# A minibinder against a four-helix bundle protein from Lachnospiraceae

The site on this Lachnospiraceae four-helix bundle protein posed a problem of charge and water. Its helices presented acidic and basic side chains close together, with nonpolar ones scattered among them. A binder covering such a surface has to make up for the water it strips from polar groups, while also fitting the greasy patches between them.

Target sequence: MVYPEGKRTEVKGAEPMNQELEMQAMDFAIHVAELVKYLREEGGNFPLCDRLLTAATGLGCDCRAWSREGSGRVLGRALLLTEEIDYVLEIALRAGYLNDKQSRPIREDCKRLRRQLETCAREIRE

Starting design, a 72-residue helical minibinder: QIPPMKLIFRYTRAFWRGELTSEELAEAYLALMDLFAEAANNSDPENRERYEQLYRRARFRRENVLEIIAAQ

Here is the predicted structure of the unmutated complex.
């Protein structure tokens, strides 16, 4: 394990919440891309794969913009995108493209990310 | 040789294929965390950052799977 020393942890632009959100959103978008690849190549070619990728990419871009600018508008848009992603994943589940076991980890990723976004949005309003 | 980025996907895909239980997936992510941490320690700065990102990703994936296991 690497234990970096020095000034890396206390840079003024390195807010833990912003960096954590941006990193989790990138990892989530990658998780979605992996699922889409699986669905296209081995699943039933779920017809909403492109919509799922677009929503996950947009969410990641909004989280990056929040990390850099702090605009409350992008957080509102990001929250709506988490809802769209949840809805599309639910369609995949109910339509039989995924079963419950397959979908749980990525749905938990989405829920965790939404909770962090809600926290950020609440702090801006206050 | 399998590129490090594909290792997380390979285990995740194996899980979707029904080849791994949730417990086995969590163990696979843990093994990848150890692998990526060692790779980061033995790499130049550019590759170190990449392996640290892979370590973090495997950790997040494992945490979610462990949460699911605990809720069963």
């Amino acid at each position: 394990m690497v234990y970096p020393e020095g000034k890396r942890t206390e840079v003024k632009g390195a807010e833990p919440m912003n960096q954590e959100l941006e990193m989790q959103a990138m990892d989530f978008a990658i998780h979605v891309a992996e699922l889409v690849k699986y669905l296209r190549e081995e699943g039933g070619n779920f017809p909403l794969c492109d919509r799922l990728l677009t929503a996950a990419t947009g969410l990641g871009c909004d989280c990056r913009a929040w990390s850099r600018e702090g605009s409350g508008r992008v957080l509102g848009r990001a929250l709506l995108l988490t809802e769209e992603i949840d809805y599309v994943l639910e369609i995949a589940l109910r339509a039989g493209y995924l079963n419950d076991k397959q979908s749980r980890p990525i749905r938990e990723d989405c829920k965790r990310l939404r909770r962090q976004l809600e926290t950020c949005a609440r702090e801006i309003r206050e | 040789q399998i590129p490090p980025m594909k290792l997380i996907f390979r285990y995740t895909r194996a899980f979707w294929r029904g080849e791994l239980t949730s417990e086995e997936l969590a163990e696979a992510y843990l093994a990848l965390m150890d692998l990526f941490a060692e790779a980061a320690n033995n790499s130049d700065p550019e590759n170190r950052e990449r392996y640290e990102q892979l370590y973090r990703r495997a950790r997040f994936r494992r945490e979610n799977v462990l949460e699911i296991i605990a809720a069963q």

All structures and binding effects described here were inferred by computation, and none was measured. Each mutant was made from the best design so far, called the reference, and compared with it. Mutated positions always belong to the binder.

## The middle of helix 3

The first mutant changed F to K at position 60 and R to K at position 61. F60 had rested against target Q24, while R61 had hydrogen-bonded to target H31 and formed a salt bridge with E34. With these mutations, the modelled complex seemed more loosely bound. K60 hydrogen-bonded to target Q24, and K61 kept the salt bridge but lost H31. Lysine lacks arginine's flat guanidinium group and perhaps could not serve both partners, though neither mutation was tested alone.

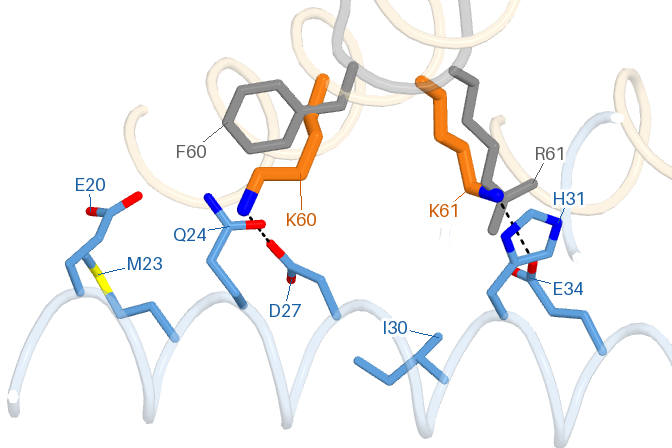
F to K at position 60 and R to K at position 61 near target Q24, H31 and E34, with old side chains gray, new ones orange and target residues blue. Dashes in these pictures mark polar contacts in a single prediction; the description keeps to bonds found in a majority of the models.

Next came E to K at position 52, R to Q at position 61 and N to K at position 64. E52 had no steady partner, R61 had held target H31 and E34, and N64 had hydrogen-bonded to target D109 and R112. What these mutations did to predicted binding was weaken it greatly. K52 stayed free, Q61 only grazed target D27 and H31, and K64 paired with target D109. The new charge pair apparently could not replace the lost polar network.

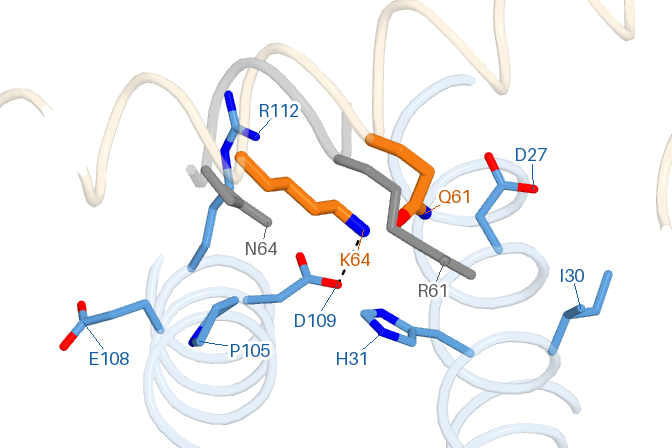
N to K at position 64 and R to Q at position 61, near target H31, D109 and R112.

## The aromatic residues of helix 1

Another mutant changed F to N at position 15 and Q to H at position 72. F15 had lain against target K101 and P105, and Q72 had no lasting contact. Against the reference, the mutant was predicted to bind far more weakly. N15 merely brushed K101, although H72 gained a hydrogen bond to target R104. A small amide probably could not cover proline and the lysine stalk as the ring had.

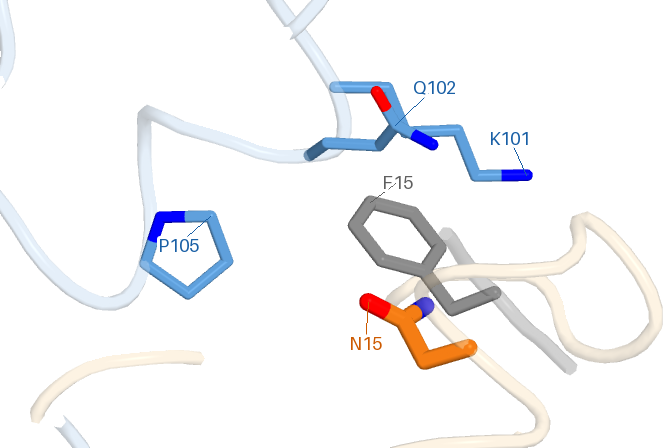
F to N at position 15, beside target K101, Q102 and P105.

W to Y at position 16 came with F to V at position 60 and N to G at position 64. W16 had nestled among target H31, E34, L35, Y38 and Q102; F60 had touched target Q24, and N64 target E108, D109 and R112. Following these mutations, the computed complex was much less stable. Y16 hydrogen-bonded to H31 but lost E34 and the bond to the Q102 backbone, while V60 and G64 made only faint contact. The smaller ring and glycine's poor helix-forming tendency may both have contributed.

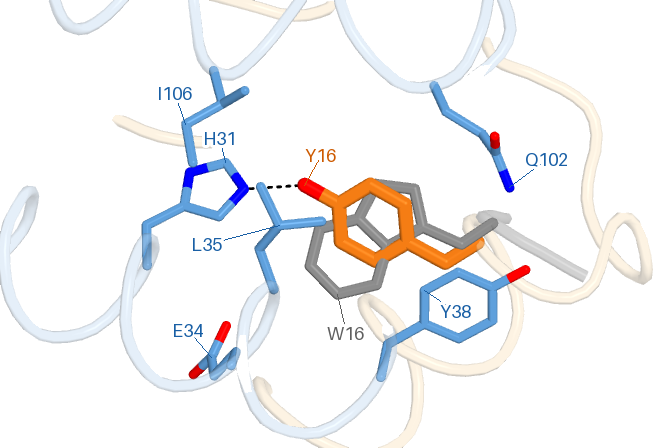
W to Y at position 16, among target H31, E34, L35, Y38 and Q102.

## Helix 3 and the loop after helix 1

The next mutant changed L to Y at position 20 and N to S at position 64. The L20 backbone had hydrogen-bonded to target K101, and N64 to target D109 and R112. Predicted affinity went up, and this mutant became the reference. Y20 kept the backbone bond, while S64 kept both partners and added a bond to the D109 backbone. The pose shifted, bringing binder E52 and Y55 against target V11. Serine may have let the helix settle closer, but its effect was not separated from tyrosine's.

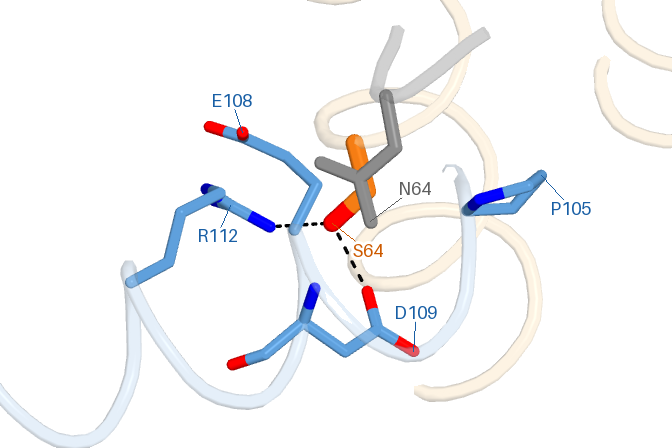
N to S at position 64, facing target E108, D109 and R112.

S to T at position 22, F to N at position 36 and F to N at position 60 followed. Only F60 had steady contacts, with target E20, M23 and Q24 and, through its backbone, R112. In this variant, the modelled interaction was roughly preserved, and the reference stayed. T22 grazed target K101, N36 touched nothing steadily, and N60 kept only the backbone bond, suggesting that the ring contributed little.

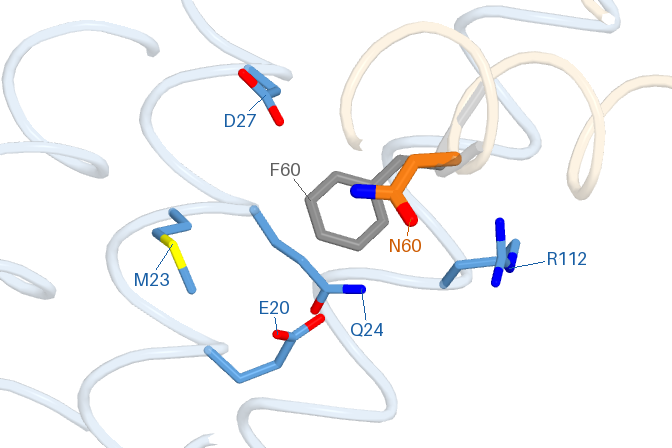
F to N at position 60, near target E20, M23, Q24 and R112.

Another mutant combined R to I at position 13, R to H at position 57 and S to H at position 64. R13 had skimmed target Y38 and E42, R57 had leaned on target D27, and S64 had bonded to target D109 and R112. With these mutations, the predicted complex seemed more loosely bound. I13 met Y38 and H57 hydrogen-bonded to D27, but H64 made none of serine's hydrogen bonds. Its ring was plausibly too bulky to reproduce them.

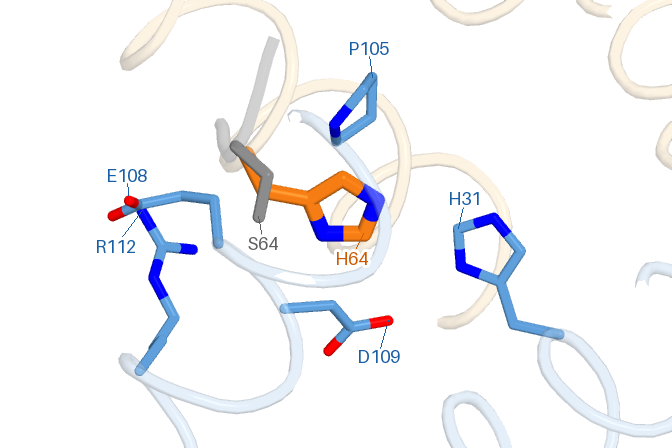
S to H at position 64, facing target E108, D109 and R112.

N to L at position 41 was paired with I to E at position 68. N41 had touched target R8, and I68 had covered target R104, P105 and E108. What the pair did to computed binding was weaken it. The pose shifted and L41 lost contact. E68 formed a salt bridge with R104 but sat near target D100 and E108, whose repulsion may have outweighed it.

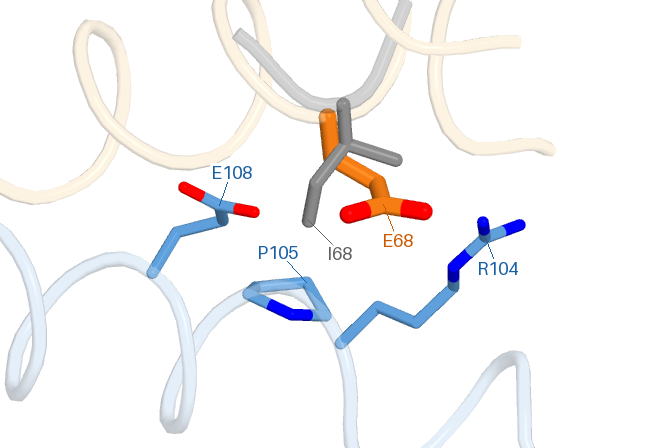
I to E at position 68, beside target R104, P105 and E108.

Then came R to H at position 13 and F to Q at position 60. R13 had lain at the fringe of target Y38 and E42, and F60 against target E20, M23 and Q24. Against the reference, predicted binding was about equivalent, and neither mutation was kept. In a shifted pose, H13 hydrogen-bonded to E42 and Q60 to the Q24 backbone. Position 60 again appeared to tolerate a neutral amide.

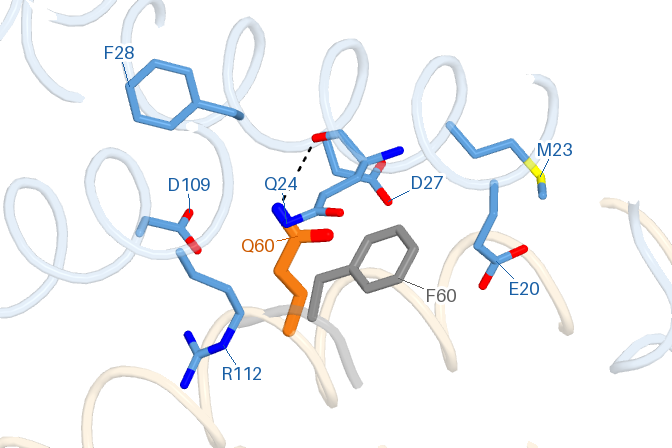
F to Q at position 60, near target E20, M23 and Q24.

E to D at position 38 accompanied I to A at position 68. E38 had grazed target R8, and I68 had covered target R104, P105 and E108. Following these mutations, the modelled complex was about equally stable, leaving the reference unchanged. D38 had no partner, A68 still reached R104 and P105, and binder E67 gained salt bridges with target R112 and R115. These may have offset the lost bulk.

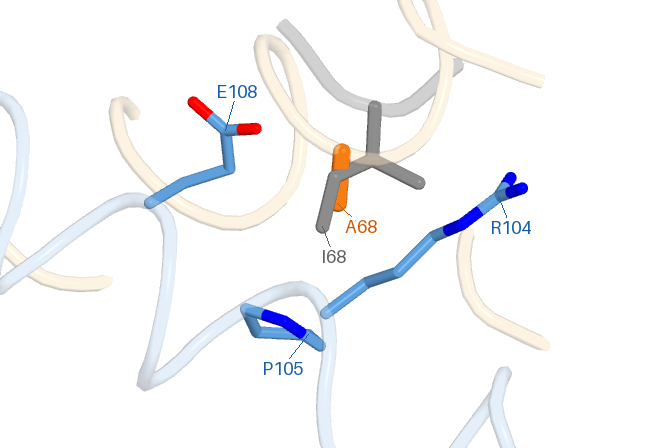
I to A at position 68, beside target R104, P105 and E108.

The next mutant changed G to Y at position 18 and R to A at position 57. G18, in the loop, had brushed target K101, and R57 had leaned on target D27. Predicted affinity went down sharply. Yet Y18 reached target N99, K101 and Q102, and A57 still touched D27, so the contacts explained little. The loop may have needed glycine's backbone freedom, or D27 a positive neighbor.

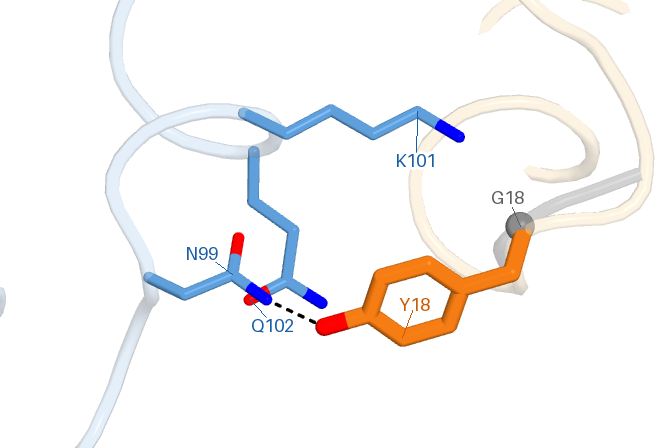
G to Y at position 18, near target N99, K101 and Q102.

## Helix 3 opposite target D27, H31 and E34

N to A at position 41, R to E at position 57 and R to N at position 61 were made together. N41 had touched target R8, R57 target D27, and R61 target H31 and E34. In this variant, the predicted interaction was greatly weakened. The binder could not be placed reliably, so its contacts were unknown. Removing positive charges and adding a negative one opposite acidic residues was a plausible cause.

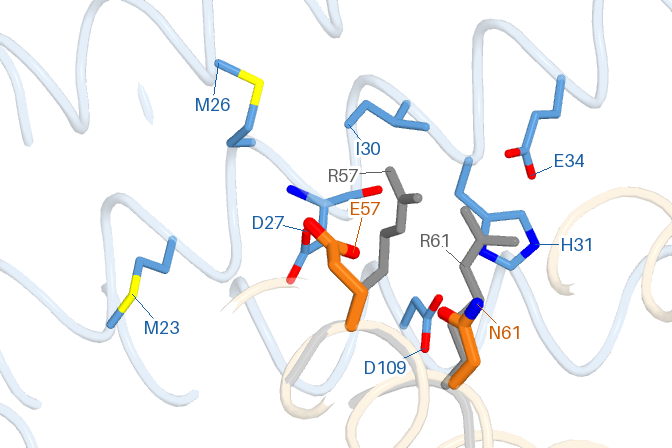
R to N at position 61 and R to E at position 57, laid onto the reference pose near target D27, H31 and E34.

R to V at position 61 came with I to Q at position 68. R61 had engaged target H31 and E34, and I68 the patch around target P105. With these mutations, the computed complex seemed far more loosely bound. No trustworthy arrangement emerged here either. Valine cannot form a salt bridge with E34, which probably mattered, though glutamine may have added to the loss.

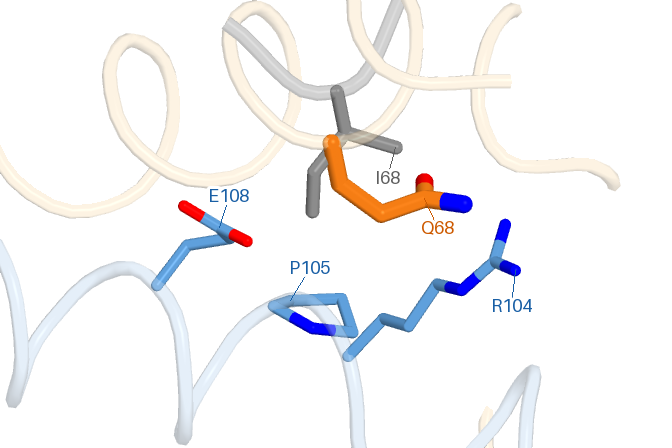
I to Q at position 68, with target R104, P105 and E108.

## Along the length of helix 3

Another mutant changed R to H at position 10, S to T at position 22 and R to K at position 56. R10 and S22 had no steady partners, and R56 had rested on target M23. What these mutations did to predicted binding was strengthen it, and all were carried into the new reference. H10 stayed free, T22 grazed target K101, and K56 kept M23 while adding a salt bridge with target E15. That bridge was a possible explanation, but no mutant isolated it.

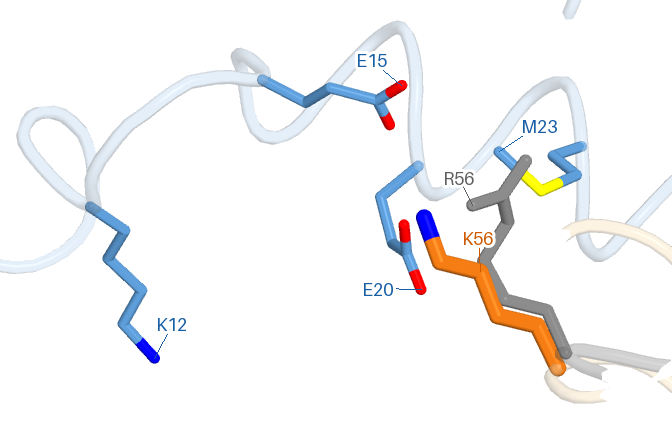
R to K at position 56, near target E15, E20 and M23.

R to G at position 13 and K to L at position 56 followed. R13 had skimmed target K37, Y38 and E42, and K56 had held target E15 and M23. Against the reference, computed binding was about equivalent, so neither was adopted. G13 lost contact and L56 kept only M23, while binder R57 gained a salt bridge with target E34. The E15 bridge therefore seemed dispensable, or at least replaceable.

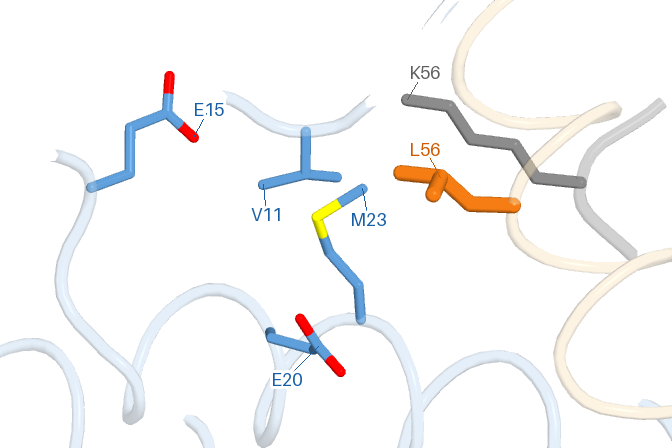
K to L at position 56, near target E15 and M23.

Next were F to M at position 15, R to Q at position 57 and I to F at position 68. F15 and I68 had both touched target P105, among other residues, and R57 had formed a salt bridge with target D27. Following these mutations, the modelled complex was less stable. M15 met target K101 and Q102, F68 lay against target D100, K101 and R104, and Q57 hydrogen-bonded to D27. Leaving P105 or giving up the charge pair could each have been costly.

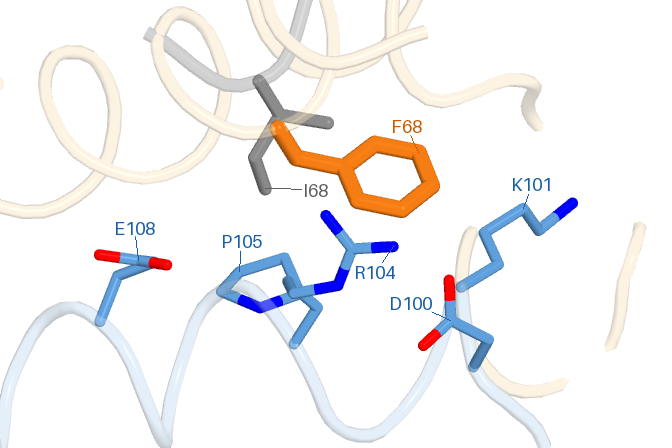
I to F at position 68, among target D100, K101, R104 and P105.

R to P at position 61 was combined with E to Q at position 67. R61 had held target H31 and E34, and E67 had sat against the like charge of target E108. Predicted affinity went down steeply. Q67 kept its contact without the repulsion, but P61 touched only H31, and binder W16 lost its own contact with that histidine. Proline removed the salt bridge and probably strained the helix too.

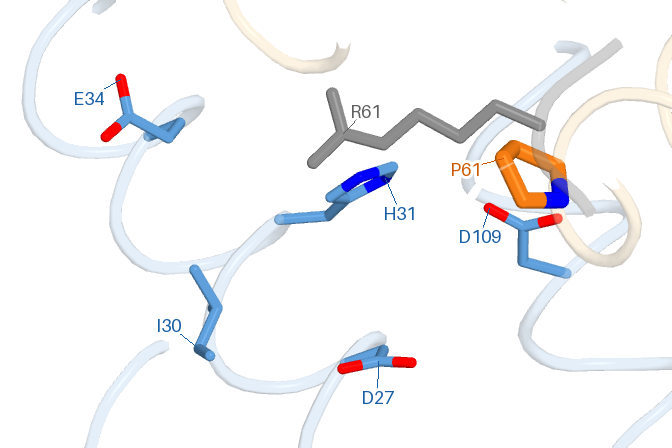
R to P at position 61, facing target D27, I30, H31 and E34.

## The whole interface

The best design carried R to H at position 10, L to Y at position 20, S to T at position 22, R to K at position 56 and N to S at position 64. It was predicted to bind far better than the start, with a confidently modelled interface.

Final sequence: QIPPMKLIFHYTRAFWRGEYTTEELAEAYLALMDLFAEAANNSDPENRERYEQLYKRARFRRESVLEIIAAQ

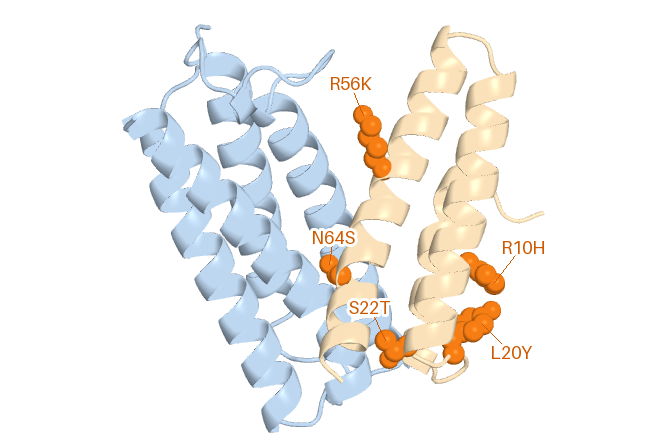
The final complex, with the target pale blue, the binder pale orange and side chains that differ from the start as orange spheres.

Because mutations came in groups, the preferences at each position remained inferences. On helix 1, the predictions favored large aromatics: F15 over target K101 and P105, and W16 among target H31, L35, Y38 and Q102. On helix 3, they favored arginine at position 57 beside target D27, and especially at position 61, spanning target H31 and E34. Every mutant that replaced either fared worse. At position 64 they favored serine, small and able to hydrogen-bond to target D109 and R112, and at position 68 an aliphatic side chain, with alanine apparently enough. Position 56 accepted lysine or leucine against target M23, and position 60 accepted neutral amides.

The predictions argued against acidic residues at positions 57 and 68, long, bulky or absent side chains at position 64, proline at position 61 and possibly tyrosine in place of the loop glycine at position 18. They favored keeping the central aromatic and polar contacts over trading them for new ones at the rim.